Client: Which surface does my binder cover? The target is an L,D-TPase catalytic domain-containing protein from Magnetococcus.

Target: MSDSERIALGRRTLYQHGWQGARPALYLHGPSQQLFAYHGDGALWGRWRISTARHGFGNQDGSGCTPTGCHQLGDFIGDGEPIGMRFIGREPTGEVALTPLDPTADYITTRIIRLKGTETGINEGAGVDSFARYIYIHGTPHEAQLGQPVSHGCIRMKSAHLMTLFAGFAPGDQLYIDAGVA

Starting binder: NKKKIIKYLEKILEILFRIEDIVQPYLNYALEHKDKSGSKEISKIIEILEFIREIIDDLEDIVMFLIFKLRKKQ

A model of the two together, with the target as the first chain:
């Protein structure tokens, strides 16, 4: 599938799931490990490499998988913190981690955006709730690994792209997570 | 006109995407085998590929920003 086809698919998928085109929206294409950002008029805003879960896509609590389907952006955490600020329990640590000390460690850096599932019984509700599972979009010092599915459920981004997302999007904006067929 | 300029910028963006699609599998392979080899050559290849990818990312961001600006205003 070409990038042009993925961009069109993302736009179509967002509209099919209630995007009205007034606010920007996000489409995650799982098979390519890409996040597409659209302006409110549907024009492409960004095409960003990301990493989802090593174990693949799934909505069960405790699965270590990245959830699927319709989401909204929830809490935006870390405004005012320097790029690379490490977070533990959604709190800044005071430590800036721009280069990883442990290549296997899962560092949460820069910003946190929580995800809220909007499909009751699929990604919202008991046992399948993306928000209750603490699924985030966040930064990582392991930026060379972006494009590989290496997380434990969260969506990892390059800090520069996350800063763009954080500044241009707001709570309630739509995200669709497409696990694809492959 | 502005629509013609946007069309050229979109073509440039497509080329940048194709270059990234060529580079990314090699970076993925090199990263996967870094610990197995311990080779300084593999580490240098990773450094070069990461540098190329960073340049491509910056150019993509610039081109998308220019397209956005041309569509929003005159």
């Amino acid at each position: 599938m070409s990038d042009s086809e993925r961009i069109a698919l993302g736009r179509r998928t967002l509209y099919q799931h209630g995007w009205q085109g007034a606010r920007p929206a996000l489409y995650l294409h799982g098979p390519s490990q890409q996040l597409f950002a659209y302006h409110g008029d549907g024009a492409l805003w960004g095409r960003w490499r990301i990493s989802t879960a090593r174990h693949g896509f799934g909505n069960q609590d405790g699965s270590g998988c990245t959830p699927t389907g319709c989401h909204q952006l929830g809490d935006f955490i870390g405004d005012g913190e320097p790029i690379g600020m490490r977070f533990i329990g959604r709190e800044p640590t005071g430590e800036v981690a721009l280069t990883p000390l442990d290549p296997t460690a899962d560092y949460i850096t820069t910003r946190i955006i929580r995800l809220k599932g909007t499909e009751t019984g699929i990604n919202e509700g008991a046992g399948v709730d993306s928000f209750a599972r603490y699924i985030y979009i966040h930064g990582t010092p392991h930026e060379a690994q972006l494009g590989q599915p290496v997380s434990h459920g969260c969506i990892r981004m390059k800090s520069a792209h996350l800063m763009t997302l954080f500044a241009g999007f707001a709570p309630g904006d739509q995200l669709y997570i497409d696990a694809g067929v492959a | 006109n502005k629509k013609k300029i946007i069309k050229y910028l979109e073509k440039i963006l497509e080329i940048l995407f194709r270059i990234e699609d060529i580079v990314q599998p090699y970076l993925n392979y090199a990263l996967e085998h870094k610990d197995k080899s311990g080779s300084k050559e593999i580490s240098k290849i990773i450094e070069i590929l990461e540098f190329i990818r960073e340049i491509i990312d910056d150019l993509e961001d610039i081109v998308m920003f220019l397209i956005f600006k041309l569509r929003k205003k005159q």

Consultant: Its two helices cover a target strand bearing Arg47 and Arg49, nearby loops including His39, Leu146 and Lys158, and helical residues such as Asp3, Ala144 and His161. All structures and binding effects here are model predictions, so experiments might disagree.

Client: What does Q24T do in the first helix?

Consultant: Predicted affinity is essentially unchanged. Binder Gln24 hydrogen-bonds to target Arg49, whereas the shorter threonine makes no steady contact, and binder Arg53 loses its bond to the target's Leu146 backbone. Those bonds seem dispensable here. The starting design remains the baseline.

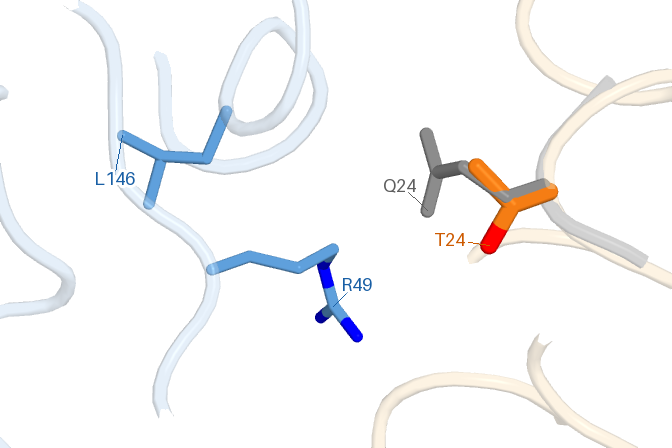
Q24T near target Arg49 and Leu146, with the old side chain gray, the new one orange and target residues blue. These views use one predicted model apiece and draw its polar contacts as dashes; the discussion ignores those that don't recur across predictions.

Client: And F17L/L31M/E60D/D61F?

Consultant: This mutant is a poorer predicted binder, with no reliable pose. In the baseline, binder Phe17 rests against target Asp3, Leu44 and Arg47, while Leu31 only grazes the target. Binder Glu60 forms a salt bridge with target Arg47, and binder Asp61 hydrogen-bonds to target His161. Disturbing that packing or those polar links could be responsible.

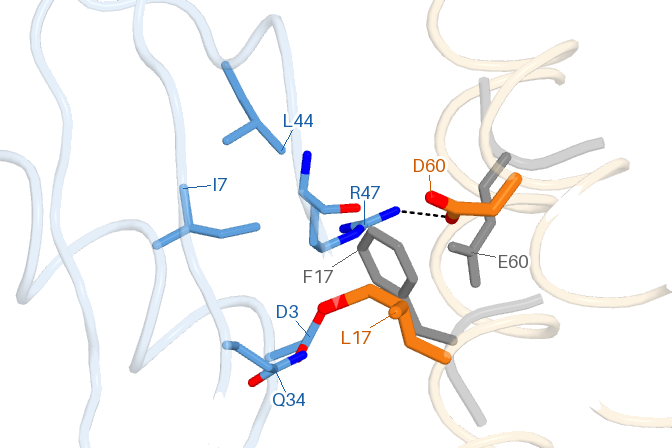
F17L and E60D with target Asp3, Leu44 and Arg47.

Client: What about M64Q, in the second helix?

Consultant: Predicted affinity increases greatly, making this the baseline. Binder Met64 packs against target Leu44 and Gly46, while glutamine just brushes the strand from Trp45 to Trp48. Elsewhere, binder Asp21 gains a hydrogen bond to target Gln34 and binder Arg71 settles against target His39, although binder Glu60 loses its salt bridge. A polar side chain may let the helices seat better.

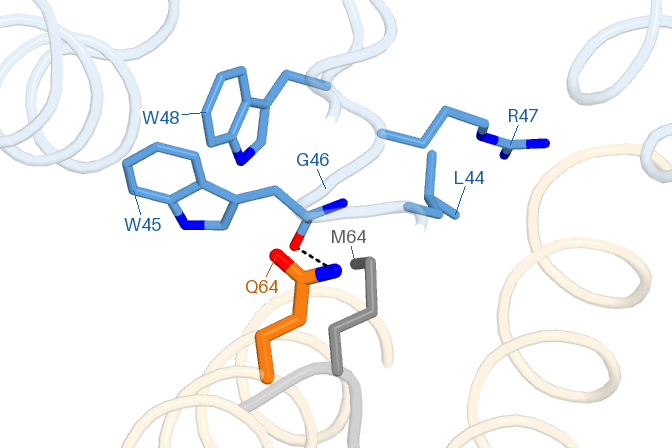
M64Q beside target Leu44 through Trp48.

Client: How does Q24A compare?

Consultant: It is a much poorer predicted binder and has no dependable pose. In this baseline, binder Gln24 hydrogen-bonds to the backbone of target Leu146, which alanine's side chain cannot do. Threonine is tolerated in the starting design without steady contact, so either the background matters or alanine is too small or nonpolar.

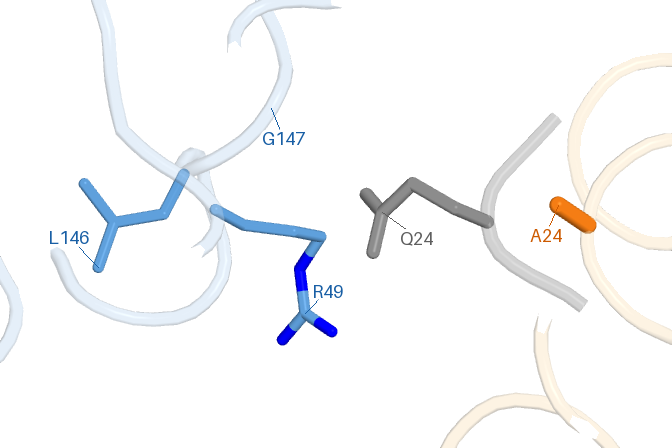
Q24A near target Arg49, Leu146 and Gly147.

Client: What happens with E54W?

Consultant: Predicted affinity decreases sharply. Binder Glu54 forms a salt bridge with target Lys158, which tryptophan hardly reaches. Binder Arg53 gains packing on target Ala144, but that apparently cannot compensate for exchanging a complementary charge for a bulky, neutral ring.

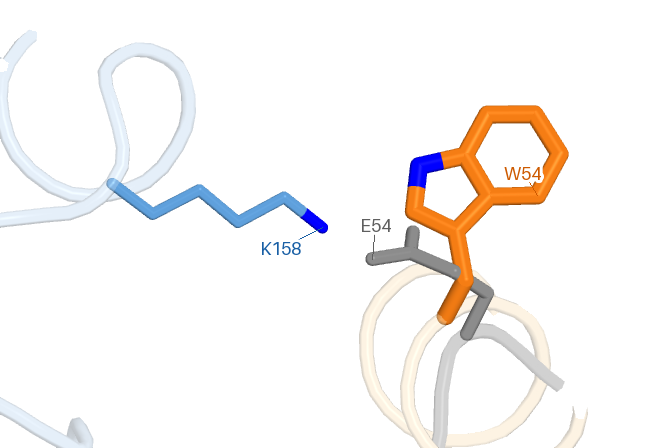
E54W beside target Lys158.

Client: And F17L/D21N together?

Consultant: The pair gives a far poorer predicted binder, with no convincing placement. Leucine removes the binder's aromatic ring from against target Arg47. Binder Asp21, though near the like-charged target Asp3, makes salt bridges with target Arg6 and Arg47 that neutral asparagine cannot. Either loss could matter.

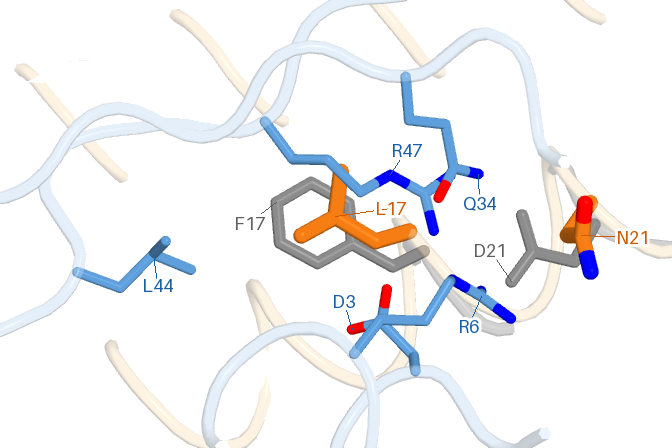
D21N and F17L, laid onto the baseline pose, with target Asp3, Arg6, Gln34, Leu44 and Arg47.

Client: How about E20R/E32L/D57S/Q64K?

Consultant: There is a large decrease in predicted affinity, and the pose is unresolved. Binder Glu20 pairs with target Arg47 and Arg49, and binder Asp57 with target Arg49 and Lys158; binder Glu32 and Gln64 make only light contact. Removing acids and adding positive charges probably sets up repulsion with this basic patch.

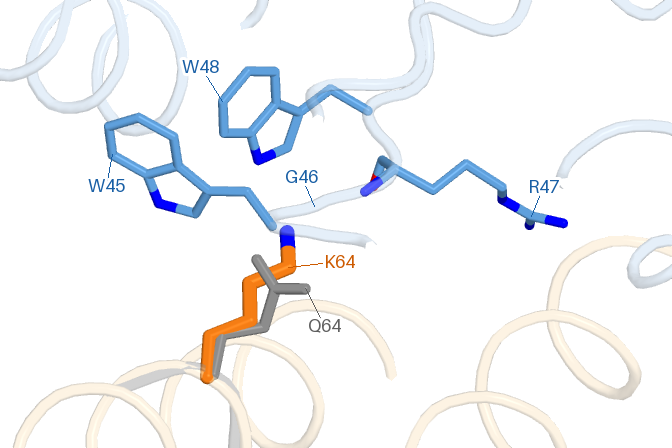
Q64K, laid onto the baseline pose, beside target Trp45 through Trp48.

Client: What does E20Q/R53E/E54R/R71K give?

Consultant: A much poorer predicted binder, which the model cannot place reliably. Binder Glu20 and Glu54 give up the charges that suit target Arg47, Arg49 and Lys158. Binder Arg53, despite its like charge, packs against target Arg49 and hydrogen-bonds to the Glu143 and Leu146 backbone; glutamate cannot donate such bonds. Lysine may also alter binder Arg71's salt bridge with target Asp41. The effects cannot be separated.

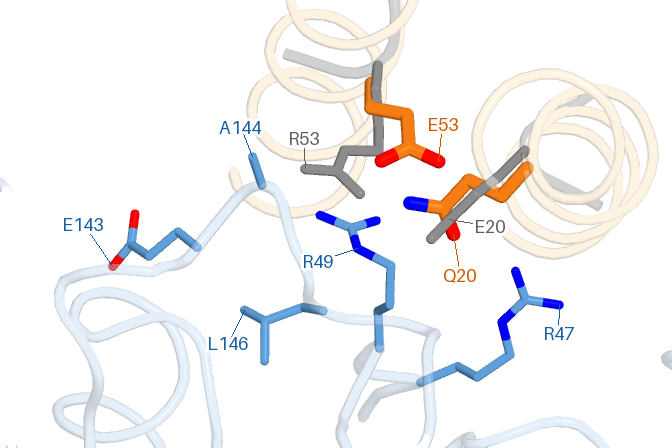
R53E and E20Q, laid onto the baseline pose, with target Arg47, Arg49, Glu143, Ala144 and Leu146.

Client: What about N28D/D57E/D61Q/K72R?

Consultant: Predicted affinity decreases. Binder Glu57 keeps the aspartate's salt bridges and adds packing on target His161, while binder Gln61 gains hydrogen bonds to target Thr164 and the Ala160 backbone. Binder position 72 makes no steady contact either way. However, binder Asp28 loses most of the asparagine's contact with target Gln148, and binder Phe17 and Asp21 lose contacts with target Asp3, Arg6 and Gln34. The first helix's losses may outweigh the second's gains.

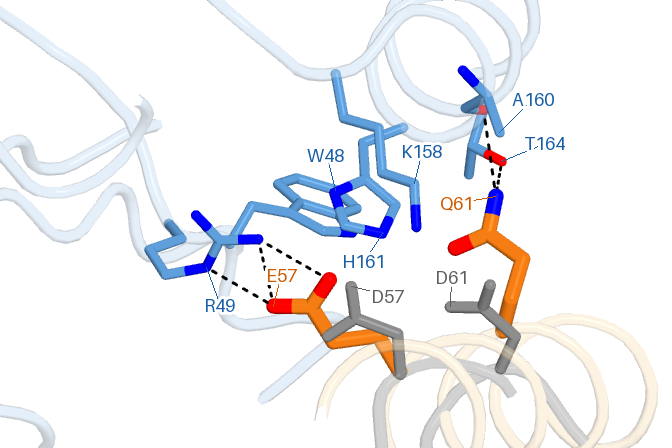
D57E and D61Q with target Arg49, Lys158, Ala160, His161 and Thr164.

Client: And F68L, late in the second helix?

Consultant: It is a better predicted binder and becomes the baseline. Binder Phe68 has no steady contact at this stage, and leucine only skims target His39. New hydrogen bonds join binder Glu14 to target Ser4 and binder Gln64 to the target's Arg47 backbone, so the smaller side chain may help indirectly.

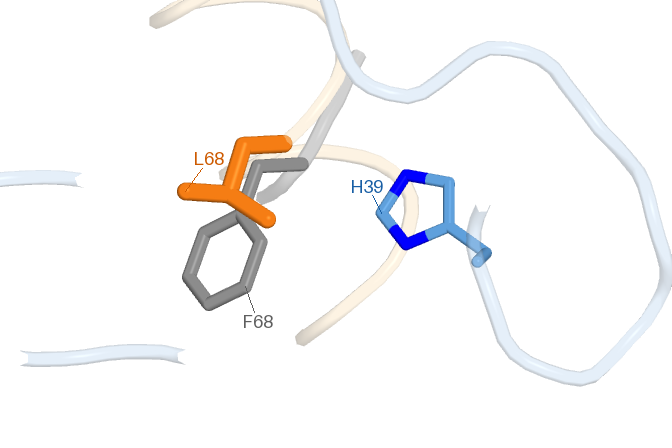
F68L beside target His39.

Client: How does R18Q/E47K/L66I/R71K fare?

Consultant: Predicted affinity decreases steeply, leaving no trustworthy pose. Of these binder residues, only Arg71 contacts the target steadily, packing and hydrogen-bonding with His39 and pairing with Asp41. Lysine keeps the charge but lacks arginine's flat, multiply bonding tip. That makes it a suspect, though the other mutations could affect the binder's own structure.

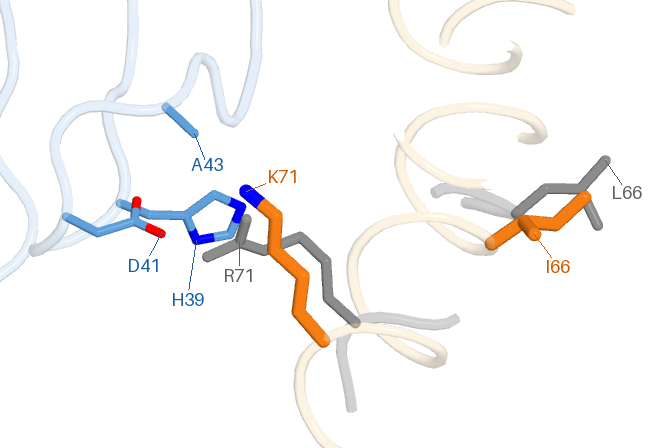
R71K and L66I with target His39, Asp41 and Ala43.

Client: And Q24E/L31F/R53V/D57V?

Consultant: This is a far poorer predicted binder, and its placement is uncertain. Binder Gln24 and Leu31 touch the target only lightly here. The likelier culprits are the valines, which can reproduce neither binder Arg53's bonds to the target backbone nor binder Asp57's salt bridges with target Arg49 and Lys158. Valine also tends to weaken helices.

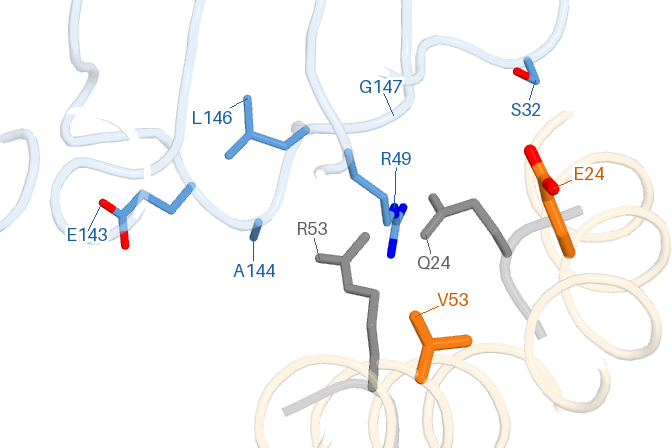
R53V and Q24E with target Arg49, Glu143, Ala144, Leu146 and Gly147.

Client: What comes of E14T/F17W/Q24W/Q64E?

Consultant: A large decrease in predicted affinity, with no credible pose. The mutations put at risk the hydrogen bonds from binder Glu14 to target Ser4 and from binder Gln64 to the target's Arg47 backbone. Tryptophans at binder positions 17 and 24 might also crowd the surface around target Arg47 and Arg49, but no single cause is isolated.

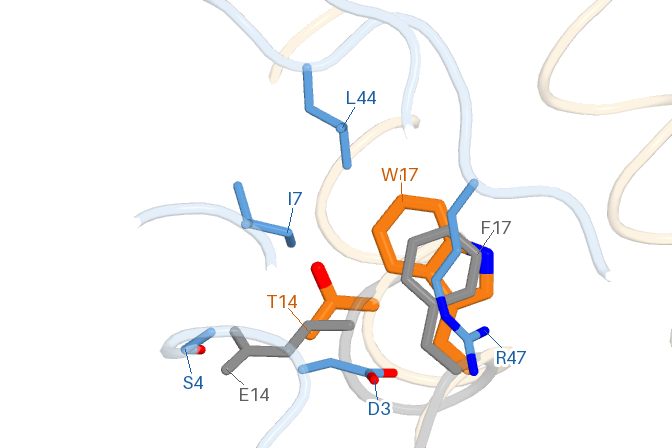
F17W and E14T with target Asp3, Ser4, Leu44 and Arg47.

Client: What about F17Y/R18Q?

Consultant: Predicted affinity increases, and both mutations join the baseline. Binder Tyr17 preserves the ring's packing on target Asp3 and Arg47, adds Gly46, and gains a hydrogen bond to the Arg47 backbone. Binder Gln64 loses its bond to that backbone, while binder Arg53 gains one to target Glu143's. Binder position 18 has no steady contact before or after, so tyrosine's hydroxyl is a plausible but unproven explanation.

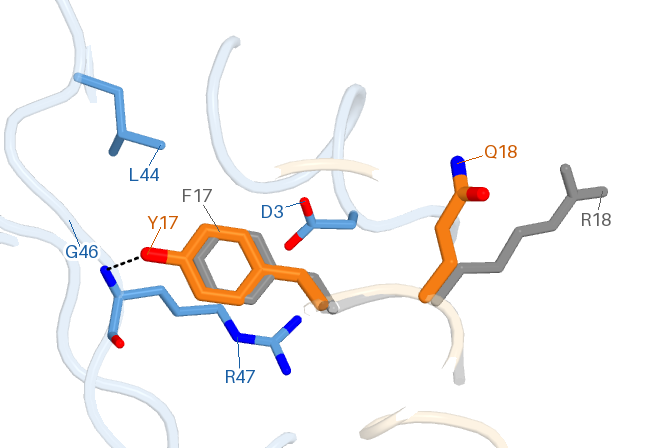
F17Y and R18Q with target Asp3, Leu44, Gly46 and Arg47.

Client: And K2I/S43D/E50L/D57E?

Consultant: This mutant is a better predicted binder and takes over as the baseline. Binder Leu50 packs against target Ala144, a small nonpolar spot that glutamate only grazes. Binder Glu57 retains the salt bridges with target Arg49 and Lys158, and its longer chain packs on Lys158 and His161. Binder Leu31 now rests on target Gln148, while positions 2 and 43 still lack steady contacts. Added packing may explain the gain, but D57E also appears in a poorer mutant and cannot take the credit alone.

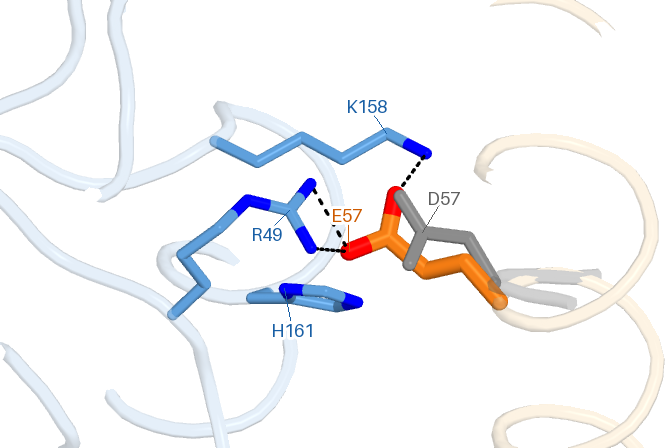
D57E with target Arg49, Lys158 and His161.

Client: What does D21Q/L68W do?

Consultant: Predicted affinity decreases markedly, so the baseline stands. Binder Gln21 hydrogen-bonds to target Asp3 but gives up the aspartate's links to Arg6, Arg47 and Gln34, and binder Tyr17 loses its hydrogen bonds to target Arg47. Binder Trp68 packs on target His39 more than leucine does, and binder Glu60 and Gln64 gain contacts, apparently without making up the loss.

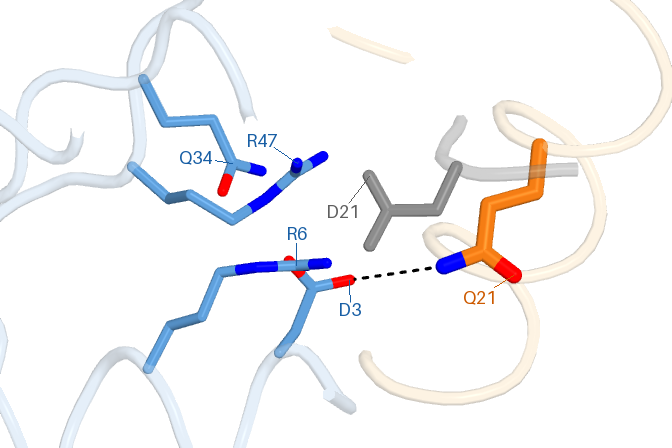
D21Q with target Asp3, Arg6, Gln34 and Arg47.

Client: Which design is best overall?

Consultant: The one carrying K2I/F17Y/R18Q/S43D/E50L/D57E/M64Q/F68L. It is a far better predicted binder than the start, with a confidently modelled interface.

Its sequence: NIKKIIKYLEKILEILYQIEDIVQPYLNYALEHKDKSGSKEIDKIIEILLFIREIIEDLEDIVQFLILKLRKKQ

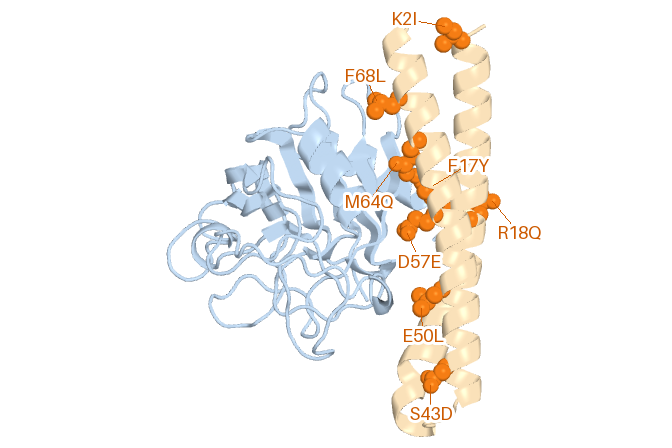
The final complex, with the target pale blue, the binder pale orange and side chains that differ from the start as orange spheres.

Client: So what does this target want from a binder?

Consultant: The predictions favor acids at binder positions 20, 21, 54 and 57, facing the target's Arg6, Arg47, Arg49 and Lys158. They also favor tyrosine at binder position 17 against target Arg47, arginine at 53 to bond to the target backbone at Glu143, Ala144 and Leu146, and arginine at 71 for target His39 and Asp41. Binder leucines at 31 and 50 pack on target Gln148 and Ala144, and binder Asp61 bonds to target His161.

Single mutations give the clearest evidence, supporting glutamine at binder position 64 and leucine at 68, and arguing against alanine at 24 and tryptophan at 54. More tentatively, since these changes come in groups, the predictions disfavor neutralizing or reversing the interface acids, replacing either interface arginine, or putting leucine or tryptophan at binder position 17.